Engineer: A phenylalanine in a loop marks our site on a Chloroflexia death-on-curing family toxin, from a type II toxin-antitoxin system.

The target is: MVLAPADILLIHELLMTSFGGMRGITESGFGRLEGAAAAPSASAFGMEIFPSAREKAGALCYAIMKAHPFSDGNKRVALVALDMALDAAGLRLQASNHEAYSAIMALADGSMSREGLLDWLERHSTER

The starting antibody Fv, numbered sequentially along each chain, is: VH: QITLKESGPTLVKPTQTLTLTCTFSGFSLTTSTMRASWIRQPPGKALEWLALIDYKDKKANNPSLKSRLTVTKDTSKNQVVLTMTNMDPVDTATYYCARSLGGFSLAYWGQGTLVTVSS VL: DIQMTQSPSSLSTSVGDRVTITCRASQGINNLLAWYQQKPGKAPKLLIYEVDELRSGVASRFSGSGSGTDFTFTISSLQPEDVATYFCQQSHQRPLTFGQGTKLEIK

Analyst: Every structure and outcome here is computed, and none is confirmed by experiment.

Engineer: What comes of A to F at heavy-chain position 60, with L to I at light-chain position 96?

Analyst: The pair is predicted to diminish binding. Both positions still touch target F45, and the new ring reaches target M47, but heavy-chain G103 and F104 lose their hold on target I49.

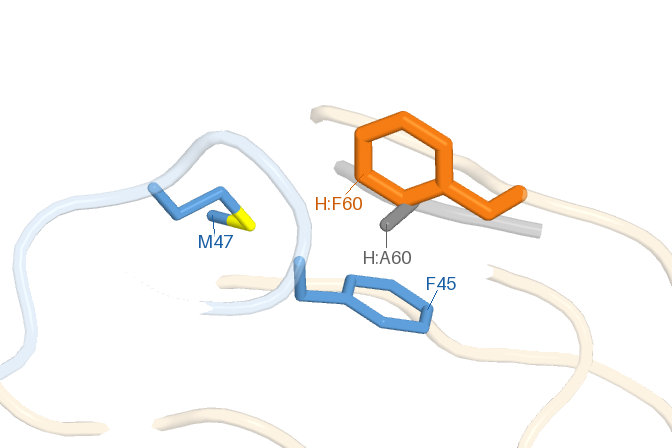
Heavy-chain A to F at position 60 near target F45 and M47, with the old side chain gray, the new orange and target residues blue. Only one of the repeated predictions is pictured each time, with dashes for its possible hydrogen bonds; a bond that most other predictions lack is treated as absent in the text.

Engineer: And G to R at heavy-chain position 102, with E to Y at light-chain position 53?

Analyst: This mutant is inferior by the score. The arginine forms a salt bridge with target E55, but the tyrosine gives up one with target K66, and heavy-chain G103 loses its backbone hydrogen bond to target I49.

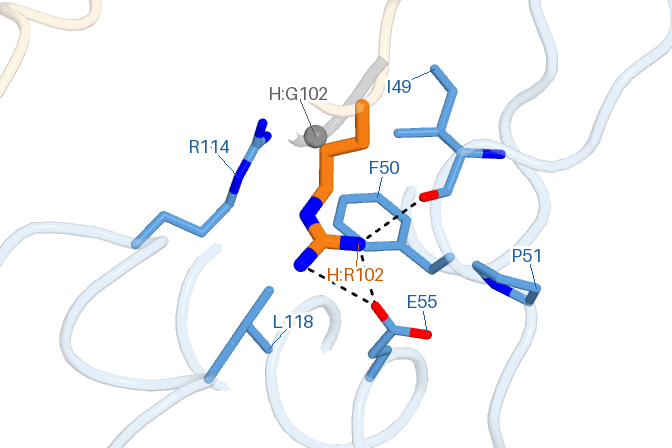
Heavy-chain G to R at position 102 near target F50, E55 and L118, with the old binder overlaid on the new pose.

Engineer: What about Y to F at heavy-chain position 108, with S to R at light-chain position 91?

Analyst: They are predicted to be very harmful. The original residues only graze the target, and the mutant cannot be placed reliably, so contacts offer no explanation.

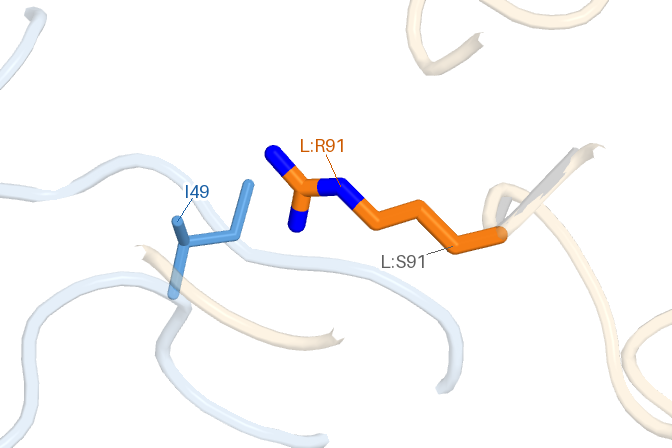
Light-chain S to R at position 91, with target I49.

Engineer: How about S to Y at heavy-chain position 32, with E to K at light-chain position 50?

Analyst: Predicted binding falls sharply, and the pose is uncertain. Light-chain E50 pairs with target R114, so lysine plausibly turns attraction into repulsion, though the tyrosine may contribute.

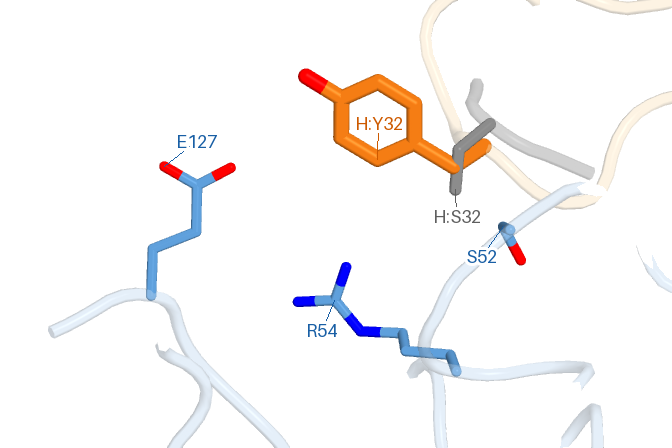
Heavy-chain S to Y at position 32 near target S52 and R54.

Engineer: Suppose the light chain takes Y to M at position 49 and S to N at position 91?

Analyst: That is predicted to boost binding, and the mutant becomes the current lead. Methionine rests against target E115, replacing tyrosine's hydrogen bond to the target R114 backbone. Asparagine, like serine, only brushes target A44 and F45. Salt bridges to target K66 disappear while one to target E48 forms, and neither substitution can be credited alone.

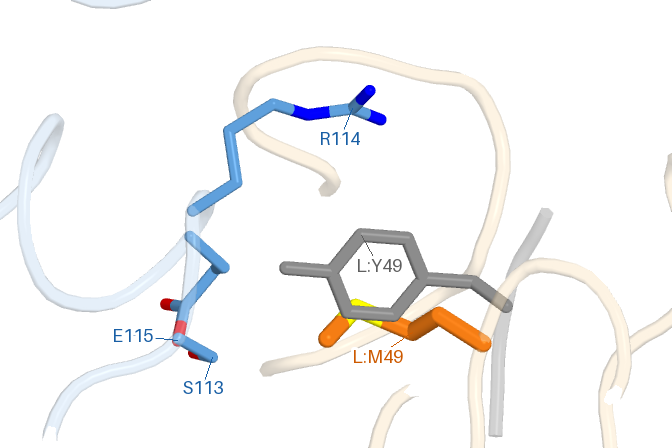
Light-chain Y to M at position 49 near target S113, R114 and E115.

Engineer: On that lead, what of heavy-chain T to W at position 31, L to H at 101 and A to Y at 107?

Analyst: The result is far inferior by the score. Tryptophan gains contact with target D119, E122 and R123, but histidine trades leucine's broad packing, including target L118, for target E115. Tyrosine touches that glutamate as alanine does. Losing the leucine may be part of the cost.

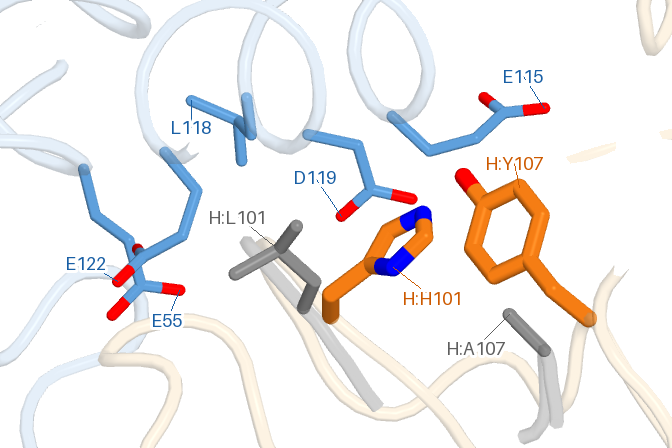
Heavy-chain L to H at position 101 and A to Y at 107 near target E115 and L118.

Engineer: And G to S at heavy-chain position 103, with light-chain R to Y at 55 and S to E at 56?

Analyst: Together they are predicted to be harmful. The glutamate keeps the hydrogen bonds to target S113, but glycine's backbone bond to target I49 and arginine's salt bridge to target E115 both vanish.

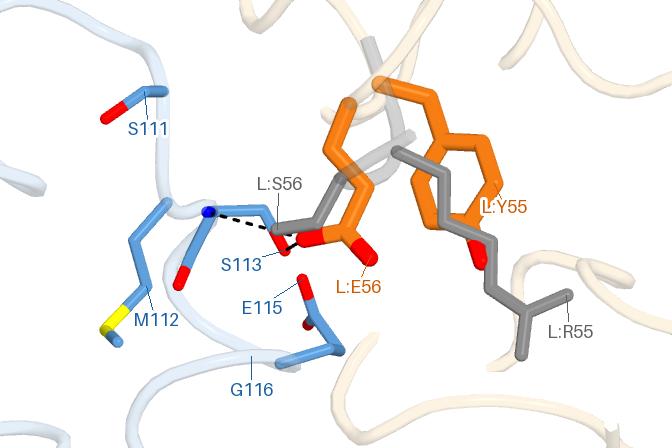
Light-chain S to E at position 56 and R to Y at 55 near target S113 and E115.

Engineer: What about heavy-chain T to V at position 33, G to Y at 102 and Y to P at 108?

Analyst: They are predicted to boost binding greatly, and all three join the current lead. Valine lies against target P51 and S52, the new tyrosine against target F50 and L118, and proline makes no lasting contact. The old residues' hydrogen bonds go, which suggests that nonpolar packing more than repays them.

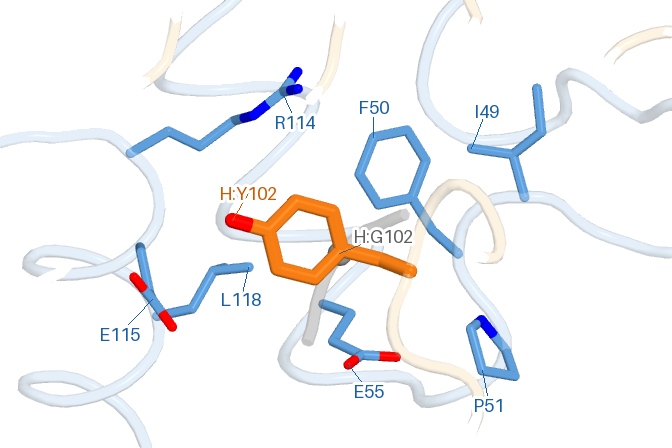
Heavy-chain G to Y at position 102 near target F50 and L118.

Engineer: From there, how does Y to F at heavy-chain position 102 fare, with light-chain M to Y at 49 and H to K at 92?

Analyst: By the score, it is far inferior. The heavy-chain ring shifts from target F50 and L118 to R114 and E115. The restored tyrosine touches target R114 instead of E115, and lysine remains peripheral. Their effects cannot be separated.

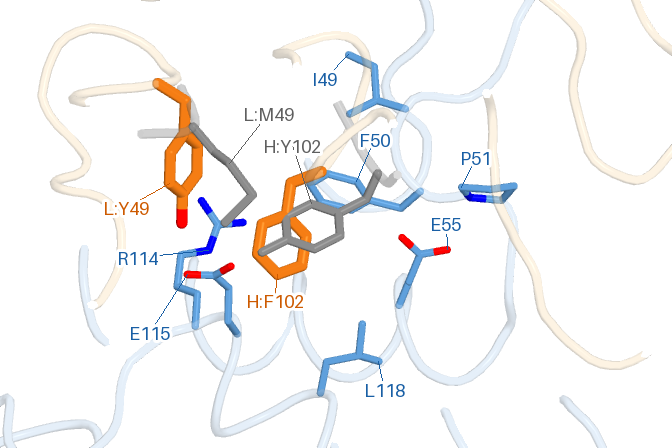
Heavy-chain Y to F at position 102 and light-chain M to Y at 49 near target F50, R114 and E115.

Engineer: What if the heavy chain reverts V to T at position 33 and Y to G at 102?

Analyst: That is predicted to diminish binding steeply. Threonine meets target E55 instead of P51 and S52, and glycine has no side chain to cover target F50 and L118. Heavy-chain P108 remains, so it apparently cannot sustain the earlier gain alone.

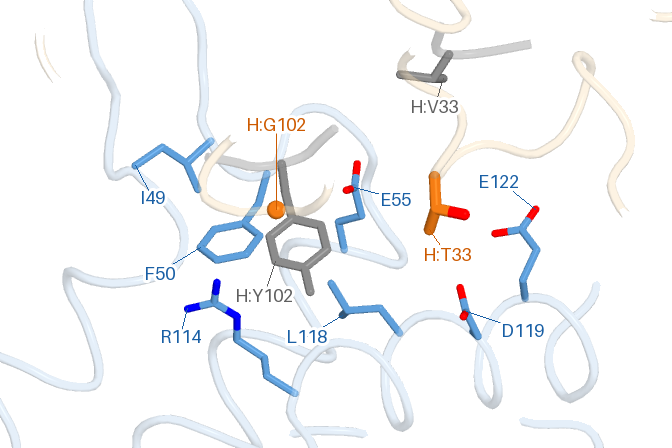
Heavy-chain Y to G at position 102 and V to T at 33 near target F50, E55 and L118.

Engineer: And R to L at heavy-chain position 35, with S to F at light-chain position 56?

Analyst: The predicted harm is large, and no dependable pose emerges. In the current lead, the arginine hydrogen-bonds to the backbone of target E48 and I49, and the serine to target E115. Nonpolar side chains cannot make such bonds, a likely cost.

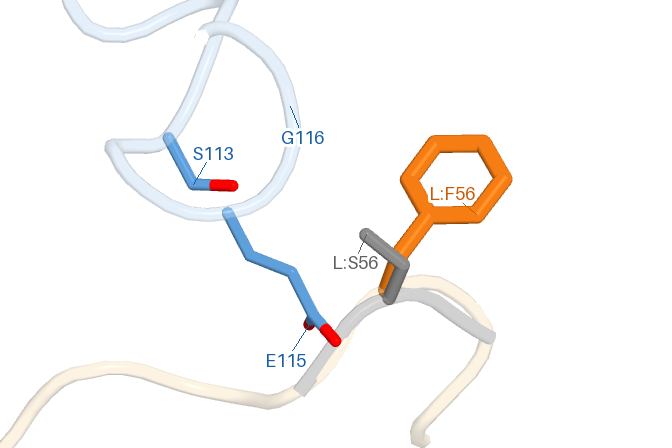
Light-chain S to F at position 56 near target S113 and E115, overlaid on the earlier pose.

Engineer: How about L to W at heavy-chain position 52, with light-chain E to G at 53 and R to K at 55?

Analyst: This mutant is far inferior by the score, and its placement is unclear. The leucine touches target M47, while the glutamate and arginine pair with target R114 and E115. Crowding or lost charge pairing could be responsible.

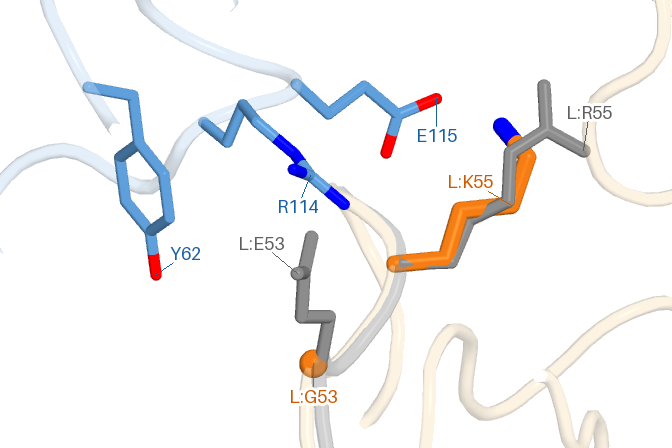
Light-chain R to K at position 55 and E to G at 53 near target Y62, R114 and E115, overlaid on the earlier pose.

Engineer: What of heavy-chain V to S at position 33 and G to S at 103?

Analyst: Binding is predicted to diminish. Valine's packing against target P51 and S52 is lost, as is glycine's backbone bond to target I49. Both mutants with heavy-chain S103 lack that bond, so it may depend on glycine's flexibility.

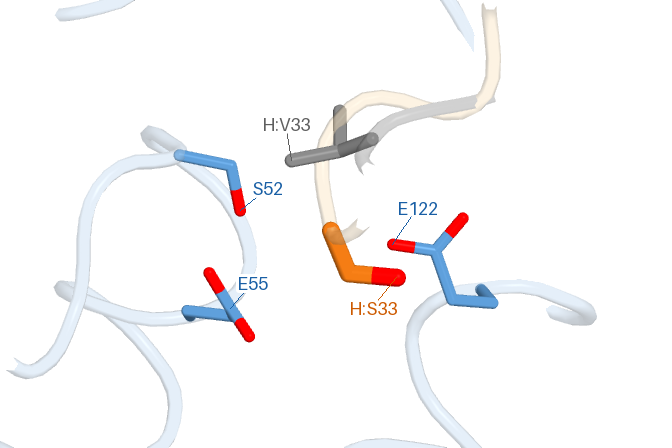
Heavy-chain V to S at position 33 near target S52, E55 and E122, with the old binder overlaid on the new pose.

Engineer: And Y to F at heavy-chain position 102, with N to S at light-chain position 91?

Analyst: The pair is predicted to be very harmful. The ring still meets target F50 and L118, adding R114 and E115, while serine stays marginal. Elsewhere, heavy-chain G103 loses its bond to target I49, and light-chain M49 leaves target E115. Either substitution could cause that loosening.

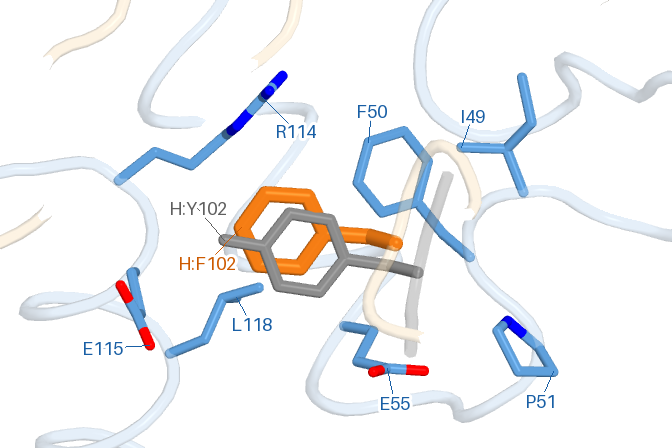
Heavy-chain Y to F at position 102 near target F50, R114, E115 and L118.

Engineer: Which design comes out best overall?

Analyst: The one with heavy-chain V33, Y102 and P108 and light-chain M49 and N91. It is far superior to the start by the score, with a confidently modelled interface.

Its sequence is: VH: QITLKESGPTLVKPTQTLTLTCTFSGFSLTTSVMRASWIRQPPGKALEWLALIDYKDKKANNPSLKSRLTVTKDTSKNQVVLTMTNMDPVDTATYYCARSLYGFSLAPWGQGTLVTVSS VL: DIQMTQSPSSLSTSVGDRVTITCRASQGINNLLAWYQQKPGKAPKLLIMEVDELRSGVASRFSGSGSGTDFTFTISSLQPEDVATYFCQQNHQRPLTFGQGTKLEIK

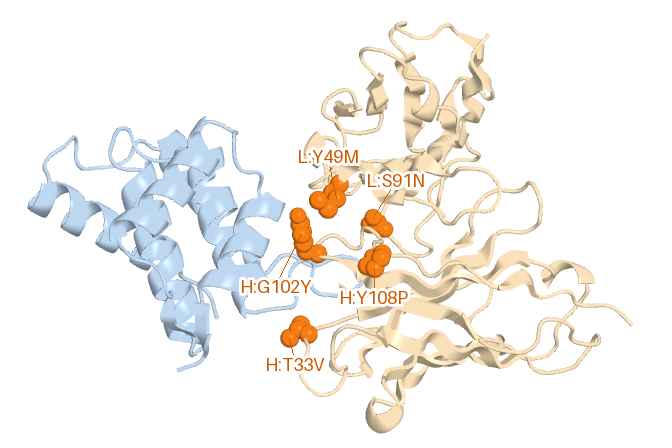
The whole final complex, with the target pale blue, the binder pale orange and side chains that differ from the start as orange spheres.

Engineer: So what does this target want from a binder?

Analyst: The predictions favor nonpolar cover for target F45, M47 and I49, supplied by heavy-chain L52, A60 and F104 and light-chain L32 and L96. They also favor heavy-chain V33 against target P51, together with heavy-chain Y102 against target F50 and L118. The target loop's backbone takes hydrogen bonds from heavy-chain R35 and G103. The neighboring helix suits complementary charges: light-chain E50 and E53 for target R114, and light-chain R55, supported by M49 and S56, for target E115.

The predictions disfavor reversing or removing those charges, making the hydrogen-bonding side chains nonpolar, and putting phenylalanine at heavy-chain 102 or serine at heavy-chain 103. Each of these cautions rests on mutants with more than one substitution.